# Nanobody variants against a Campylobacterota plasmid stabilization protein

The target was a plasmid stabilization protein from Campylobacterota, possibly a single domain of it. Its site combined strands bearing several arginines with parts of nearby helices and loops, one of which presented a tyrosine beside a phenylalanine.

Target sequence: MKIIHKPTFSQQLKQIIEYIAQDKPSASMNFKNKLKENINLIPNNPYQYEQSQYFDNKNIRNMTFKKYTIVYRVRPIKQEIEILRIFKQNKPPQQ

Starting nanobody: EVQLVESGGRLVRTGGSLRLSCAASGLTSGDEITSWFRQAPGKEREVVADIESEDGDQWHADFVKGRFTISRDNAKNTVYLQMNSLKPEDTAVYYCARIEFPPGYVSKHWGQGTQVTVSS

This is the structural model for those sequences.
Amino acid sequence: MKIIHKPTFSQQLKQIIEYIAQDKPSASMNFKNKLKENINLIPNNPYQYEQSQYFDNKNIRNMTFKKYTIVYRVRPIKQEIEILRIFKQNKPPQQ
Amino acid sequence: EVQLVESGGRLVRTGGSLRLSCAASGLTSGDEITSWFRQAPGKEREVVADIESEDGDQWHADFVKGRFTISRDNAKNTVYLQMNSLKPEDTAVYYCARIEFPPGYVSKHWGQGTQVTVSS
């Protein structure tokens, strides 16, 4: 399967890397590299992570990495995995 | 807060066409994915299609592919579901849901639903 990075994911990741680098630049590089390794393993078992509670769609999954949520979509017919978003979810909104 | 209002559901004959609308109002993050769902009596809710606000990228469930088309009018902040070649099994309440991605969290908003009935 081919891995596709959505532009929004790339922008969100860049912001996270810059945030971590303000504290420890070496930690930001390690985070980026380890995340890339985990994303590259998704095609080996695309459904191993839980279905995303946000979408109610079996093809949209949430991977957790170092307290970040990575939302991705499996497109079986196209043989693609789209990495949609990355964010840190602290707590649900009150409403 | 985002509010969603669906419209366009009605009774149509088998083979007919219908367009549903999902109008969004209120403050939005500008980064969202809008989905159409449907729920027939006694059945689980199922996703029909979705569309991304950023690039207009679309997805359609296999059971509606070729018959239904999702689209977005950014100027009106409205998402549509064009439904062609309707079948009795398409009879359901159709809901739109919007997933917003503001920095630091995700929020989900639902519309009230609109009834589509397809007669033989």

All structures and binding effects described here were computed, and experiments would be needed to confirm them. Numbering is sequential along each chain and follows no antibody scheme. Each mutant was built on and compared with the template, meaning the best design up to that point.

## CDR2 and its CDR1 neighbour

The first mutant, D55T, changed a CDR2 aspartate that formed a salt bridge with target K6. Predicted binding was much weaker, and the nanobody could no longer be placed reliably on the target. Threonine can hydrogen-bond but has no charge, so losing the attraction to the lysine was a plausible cause.

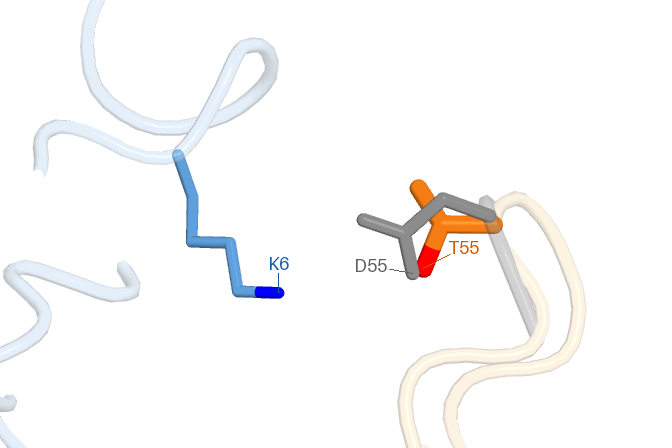
D55T is overlaid on the template's pose near target K6, with the old side chain in gray, the new one in orange and the target residue in blue. The close-ups each come from a single predicted structure, whose polar contacts are dashed; the text follows the consensus of the predictions, so the two can differ.

E52W replaced a CDR2 glutamate that paired with target K6 and R85. This mutant was predicted to bind far more weakly. No dependable binding mode emerged, leaving it open whether the missing charge, the bulk of tryptophan or both were responsible.

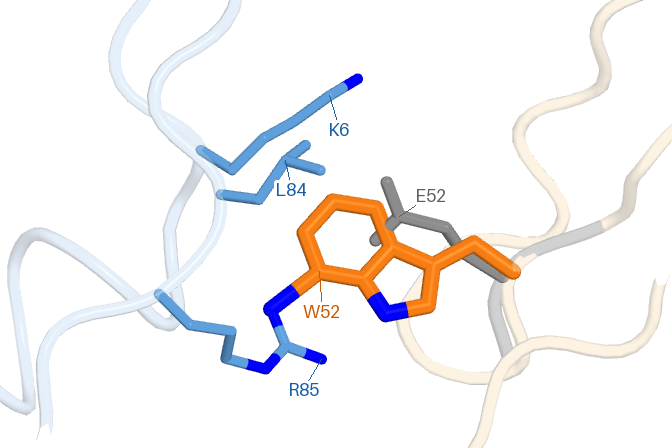
E52W is shown with target K6, L84 and R85.

In CDR1, I33N altered an isoleucine that rested against target F55. The result was much weaker predicted binding, with no trustworthy model of the complex. A polar amide was probably a poor substitute for hydrocarbon beside an aromatic ring.

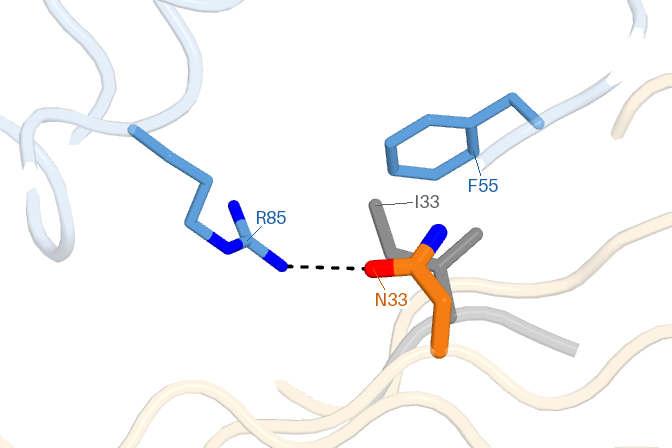
I33N is shown beside target F55 and R85.

W59S exchanged the CDR2 tryptophan lying against target R73 for serine. Predicted binding weakened sharply, and the nanobody's position became uncertain. An indole ring offers a broad surface for an arginine to lie on, which serine presumably could not replace.

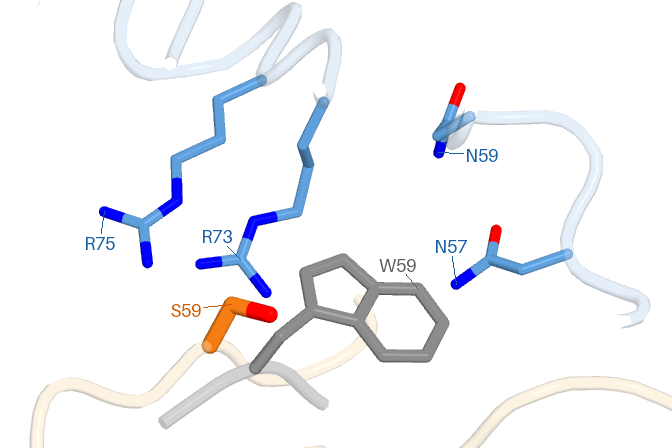
W59S is shown among target N57, N59, R73 and R75.

Next door, Q58T changed a glutamine that made a backbone hydrogen bond to target R75. Predicted binding was weaker. The threonine only grazed R75 and the bond was gone, suggesting that a side chain branched close to the backbone had disturbed the local geometry. The starting design remained the template.

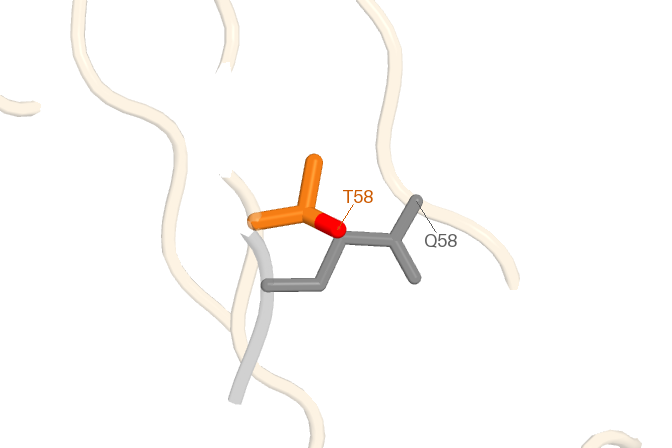
Q58T is shown with no target residue near enough to draw.

## The target's aromatic loop and the T8 edge

I99V shortened a CDR3 isoleucine that sat against target Y54 and F55. Predicted binding became much stronger, and this mutant became the template. Valine retained the aromatic contacts. Elsewhere, binder P102 met target F87, while binder E54 lost its packing against target T8 and its bond to that residue's backbone. The smaller side chain may have let CDR3 settle more comfortably, although the contacts alone did not explain so large a gain.

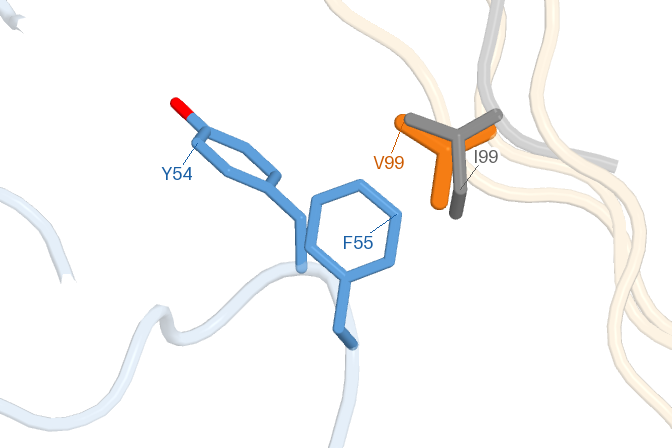
I99V is shown against target Y54 and F55.

E54L put leucine in place of a CDR2 glutamate that still hydrogen-bonded to target T8. The mutant had stronger predicted binding and was carried forward. Leucine made only marginal contact with T8, and binder P102 left target F87, but binder E52 was no longer close to the like charge of target E82. Reduced repulsion around this acidic loop seemed a likelier explanation than new packing.

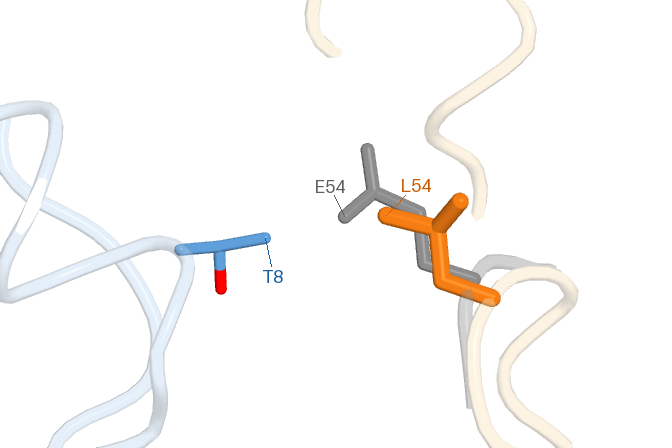
E54L is shown next to target T8.

G104H+K108R made two changes in CDR3. The glycine had brushed target K88 and N90, while the lysine lay against target Y54 and hydrogen-bonded to its backbone. Predicted binding was essentially unchanged, and neither change was kept. Histidine remained as peripheral as glycine. Arginine preserved the Y54 contacts and added a bond to the target's Q53 backbone, packing against its F55 and a salt bridge with its D56. The cost of ordering and desolvating these side chains may have offset the additions.

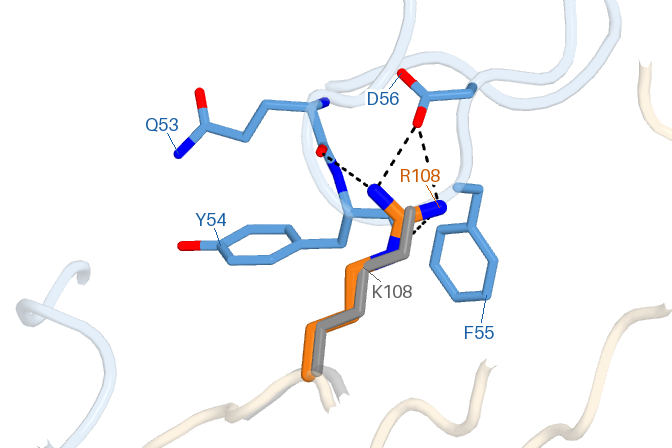
K108R is shown with target Q53, Y54, F55 and D56.

## Around target R73 and R85

D50W replaced the CDR2 aspartate that formed a salt bridge with target R73. Predicted binding was far weaker, and no reliable complex was obtained. The change removed a complementary charge and probably also crowded the site.

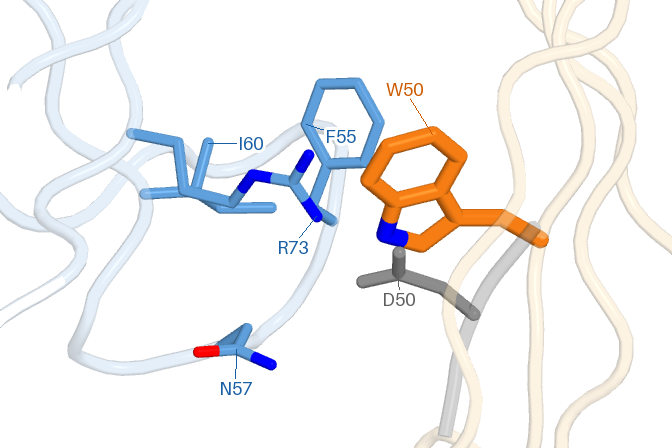
D50W is shown among target F55, N57, I60 and R73.

E32S+L54V changed a CDR1 glutamate with no consistent target contact, along with the leucine that skimmed target T8. Stronger predicted binding made this pair part of the template. Valine now packed against T8, and serine lightly touched target R85. A snugger fit at T8 or removal of an unpaired charge could have helped, but neither change was tested alone.

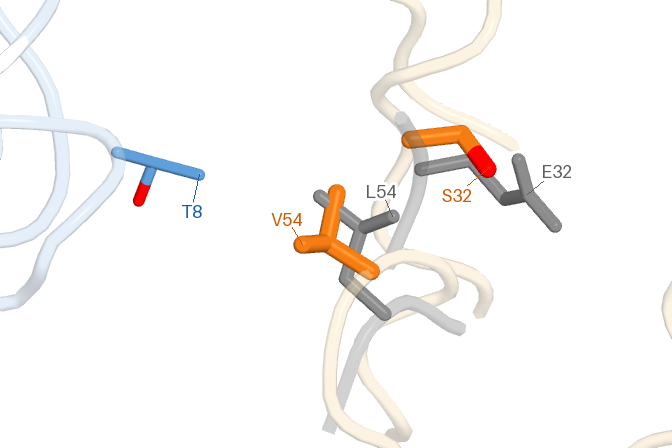
L54V and E32S are shown with target T8.

S32A removed the hydroxyl from that serine at the fringe of target R85. Predicted binding stayed about level, so serine was retained. Alanine made the same glancing contact, suggesting that the hydroxyl contributed little. Binder E52 lost its salt bridge to target K6 without an evident penalty.

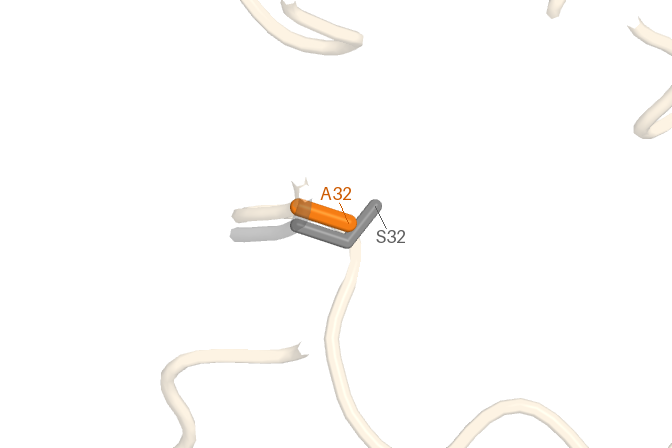
S32A is shown with no target residue within drawing distance.

S32L+D50S changed the same serine near target R85 and the aspartate paired with target R73. The pair was predicted to bind much more weakly. Neither new residue held a steady contact. Binder D57 switched from target R75 to R73, binder Q58 lost its backbone bond to R75, and binder W59 gained contact with target I60. This rearrangement suggested a response to the missing charge at position 50, though the leucine could also have contributed.

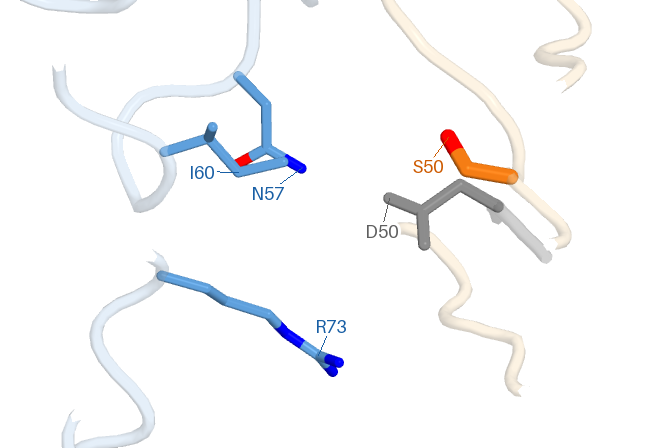
D50S is shown with target N57, I60 and R73.

D50E+F101V lengthened the acid facing target R73 and shrank a CDR3 phenylalanine that lay against target R85 and F87. Much weaker predicted binding followed. Glutamate kept the salt bridge and added a hydrogen bond to target N57, and the new valine still reached R85 and F87, but binder V54 came away from target T8. The longer acid may have shifted CDR2, or valine may have filled its space less well. The two effects could not be separated.

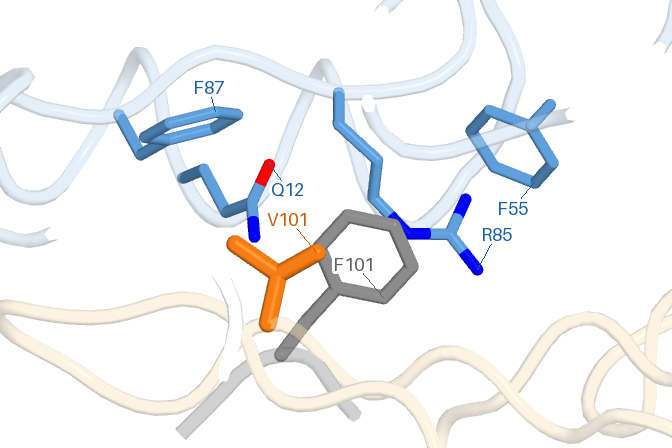
F101V is shown among target Q12, F55, R85 and F87.

D50T+D57Q neutralized two CDR2 aspartates. The first had paired with target R73, and the second with target K6 and R75, close to the like charge of target E82. Predicted binding weakened greatly. Threonine scarcely reached R73, while glutamine hydrogen-bonded to K6 and E82. Binder E52 picked up a salt bridge to R73, but binder W59 lost that arginine and binder Q58 lost its bond to R75. Neutral side chains apparently could not sustain the original charge network, although this mutant did not apportion the loss.

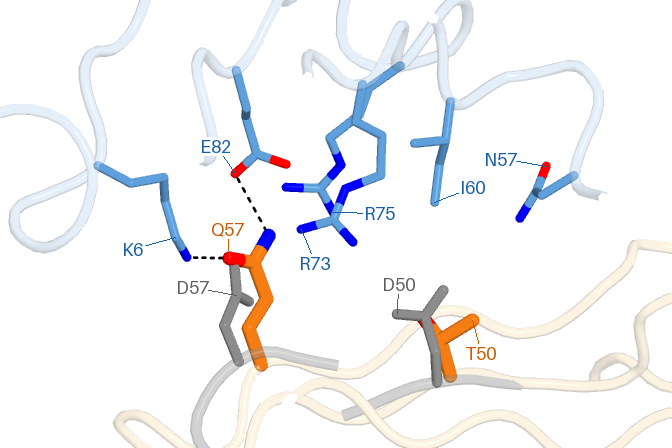
D57Q and D50T are shown with target K6, N57, I60, R73, R75 and E82.

## CDR3 and the adjoining CDR1 and CDR2 contacts

F101T+V106L changed two CDR3 residues, the phenylalanine against target R85 and F87 and the valine against target Y54 and F87. There was little difference in predicted binding, and the template stood. Threonine hydrogen-bonded to R85, and leucine kept the valine's partners. Binder D31 gained contacts with target T8 and binder I33 with R85, while binder E52 parted from target K6 and binder V54 from T8. Gains and losses may have balanced. A ring at position 101 appeared dispensable, at least with leucine at 106.

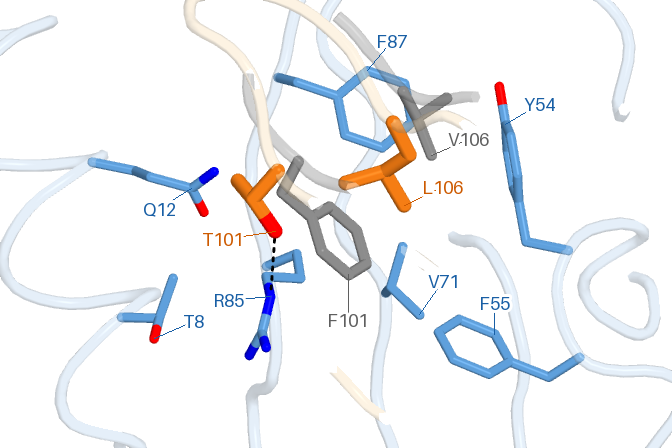
V106L and F101T are shown with target residues including Y54, F55, R85 and F87.

S107V replaced a CDR3 serine that had no lasting contact with the target. Predicted binding was far weaker. Valine made no lasting contact either, but other residues shifted. Binder E52 and D55 lost their salt bridges to target K6, with D55 turning to target P7 and T8. Binder V54 left T8, and binder Y105 met target P93. An altered CDR3 shape might have tilted the nanobody, though no local contact explained the result.

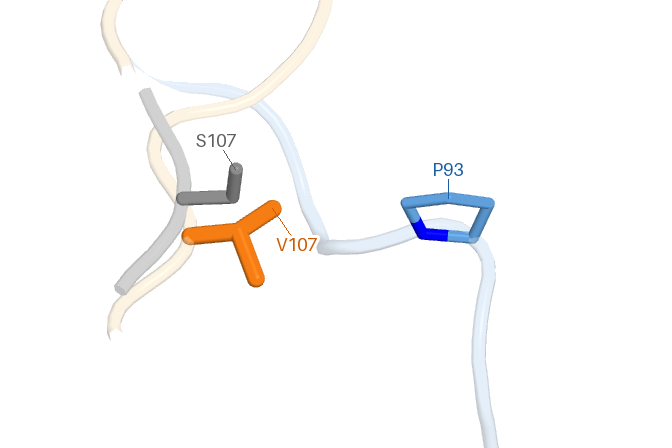
S107V is shown with target P93.

D50T, on its own, changed the aspartate paired with target R73. The mutant showed much weaker predicted binding. Threonine hardly touched the arginine, and binder W59 no longer lay against it. Binder E52 and D57 both formed salt bridges to R73 without making up the loss, implying that the position of the acid mattered as well as its charge.

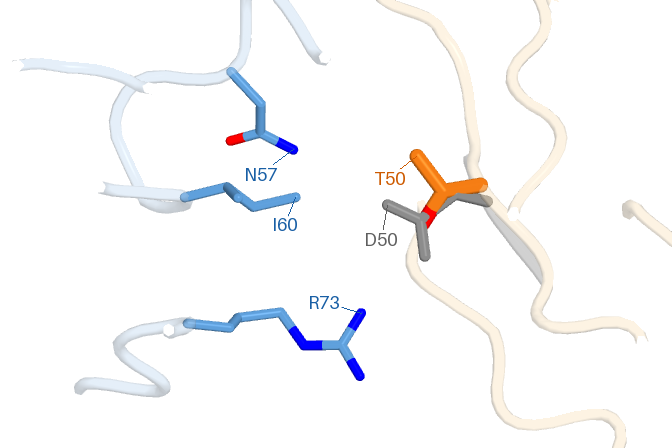
D50T is shown beside target N57, I60 and R73.

I33T put threonine in place of the CDR1 isoleucine resting on target F55. Binding was predicted to be far weaker. Threonine still touched F55 and hydrogen-bonded to target R85, and binder W59 gained contact with target R75. However, binder E52 and D55 separated from target K6, as did binder V54 from target T8. Taken with I33N, this suggested that the position needed a substantial nonpolar side chain, for which a new hydrogen bond was no substitute.

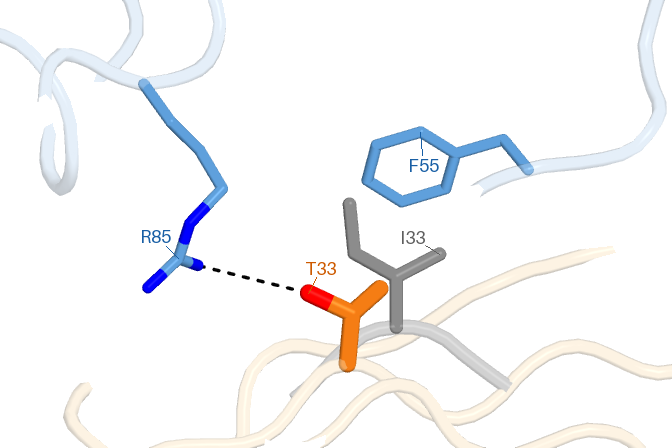
I33T is shown beside target F55 and R85.

Q58A+K108R changed the glutamine with a backbone bond to target R75 and the lysine that engaged target Y54 and, in this template, formed a salt bridge with target D56. Predicted binding was about the same, and the pair was not adopted. Alanine preserved the backbone bond, while arginine kept the lysine's contacts and also reached target F55. Set beside Q58T, this suggested that backbone geometry mattered more at position 58 than the glutamine side chain did.

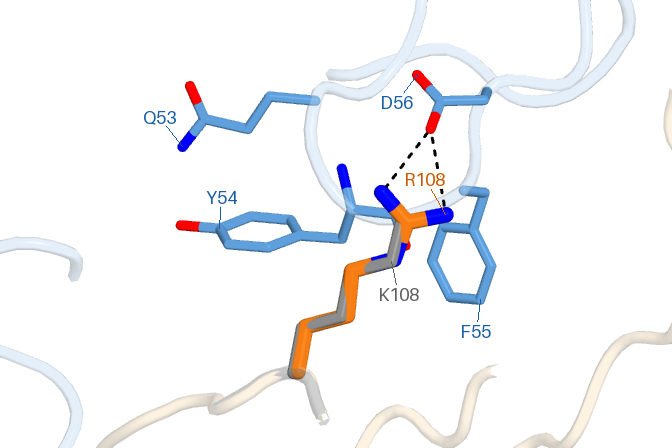
K108R is shown alongside target Q53, Y54, F55 and D56.

## The interface as a whole

The best design was the template reached with E32S+L54V, which differed from the start by E32S+E54V+I99V. Its predicted binding was much stronger than that of the starting nanobody, and its interface was modelled with confidence.

Final nanobody: EVQLVESGGRLVRTGGSLRLSCAASGLTSGDSITSWFRQAPGKEREVVADIESVDGDQWHADFVKGRFTISRDNAKNTVYLQMNSLKPEDTAVYYCARVEFPPGYVSKHWGQGTQVTVSS

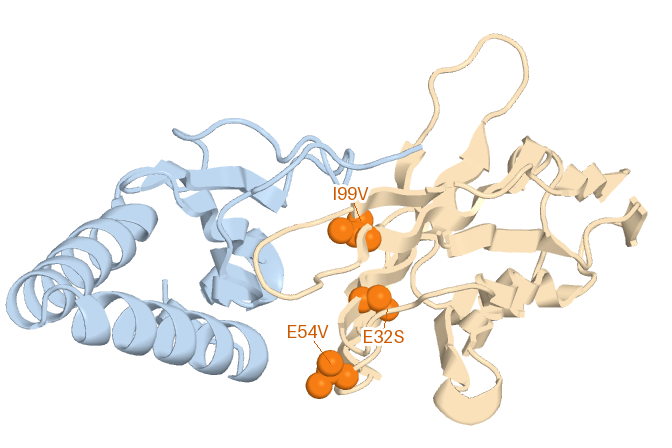
The whole final complex is shown with the target in pale blue, the binder in pale orange and the side chains that differ from the start as orange spheres.

The predictions favored precisely placed CDR2 acids opposite the target's basic residues: binder D50 against R73, E52 against K6 and R85, and D55 against K6. Binder D57 joined this network through target K6 and R75, though it was never changed alone. Nearby, the models preferred the broad ring of binder W59 against target R73, and a residue at binder position 58 that preserved the backbone bond to R75.

Over target Y54, F55 and F87, the predictions favored nonpolar binder side chains of the appropriate size, with isoleucine at 33 and valine over isoleucine at 99. Binder F101 and V106 completed this patch but tolerated joint replacement by threonine and leucine, and either lysine or arginine served at 108. At the binder's margins, a small residue at 32 and an aliphatic one at 54 fared well. Binder D31 paired with target R85, and framework F37 and V47 lay against target D56 and N57, but none of these was varied.

The changes to avoid, according to the predictions, were removing the acids at binder positions 50, 52 and 55, placing small polar residues at 33 or 59, and introducing beta-branched side chains at 58 or 107, even though 107 had no steady contact with the target.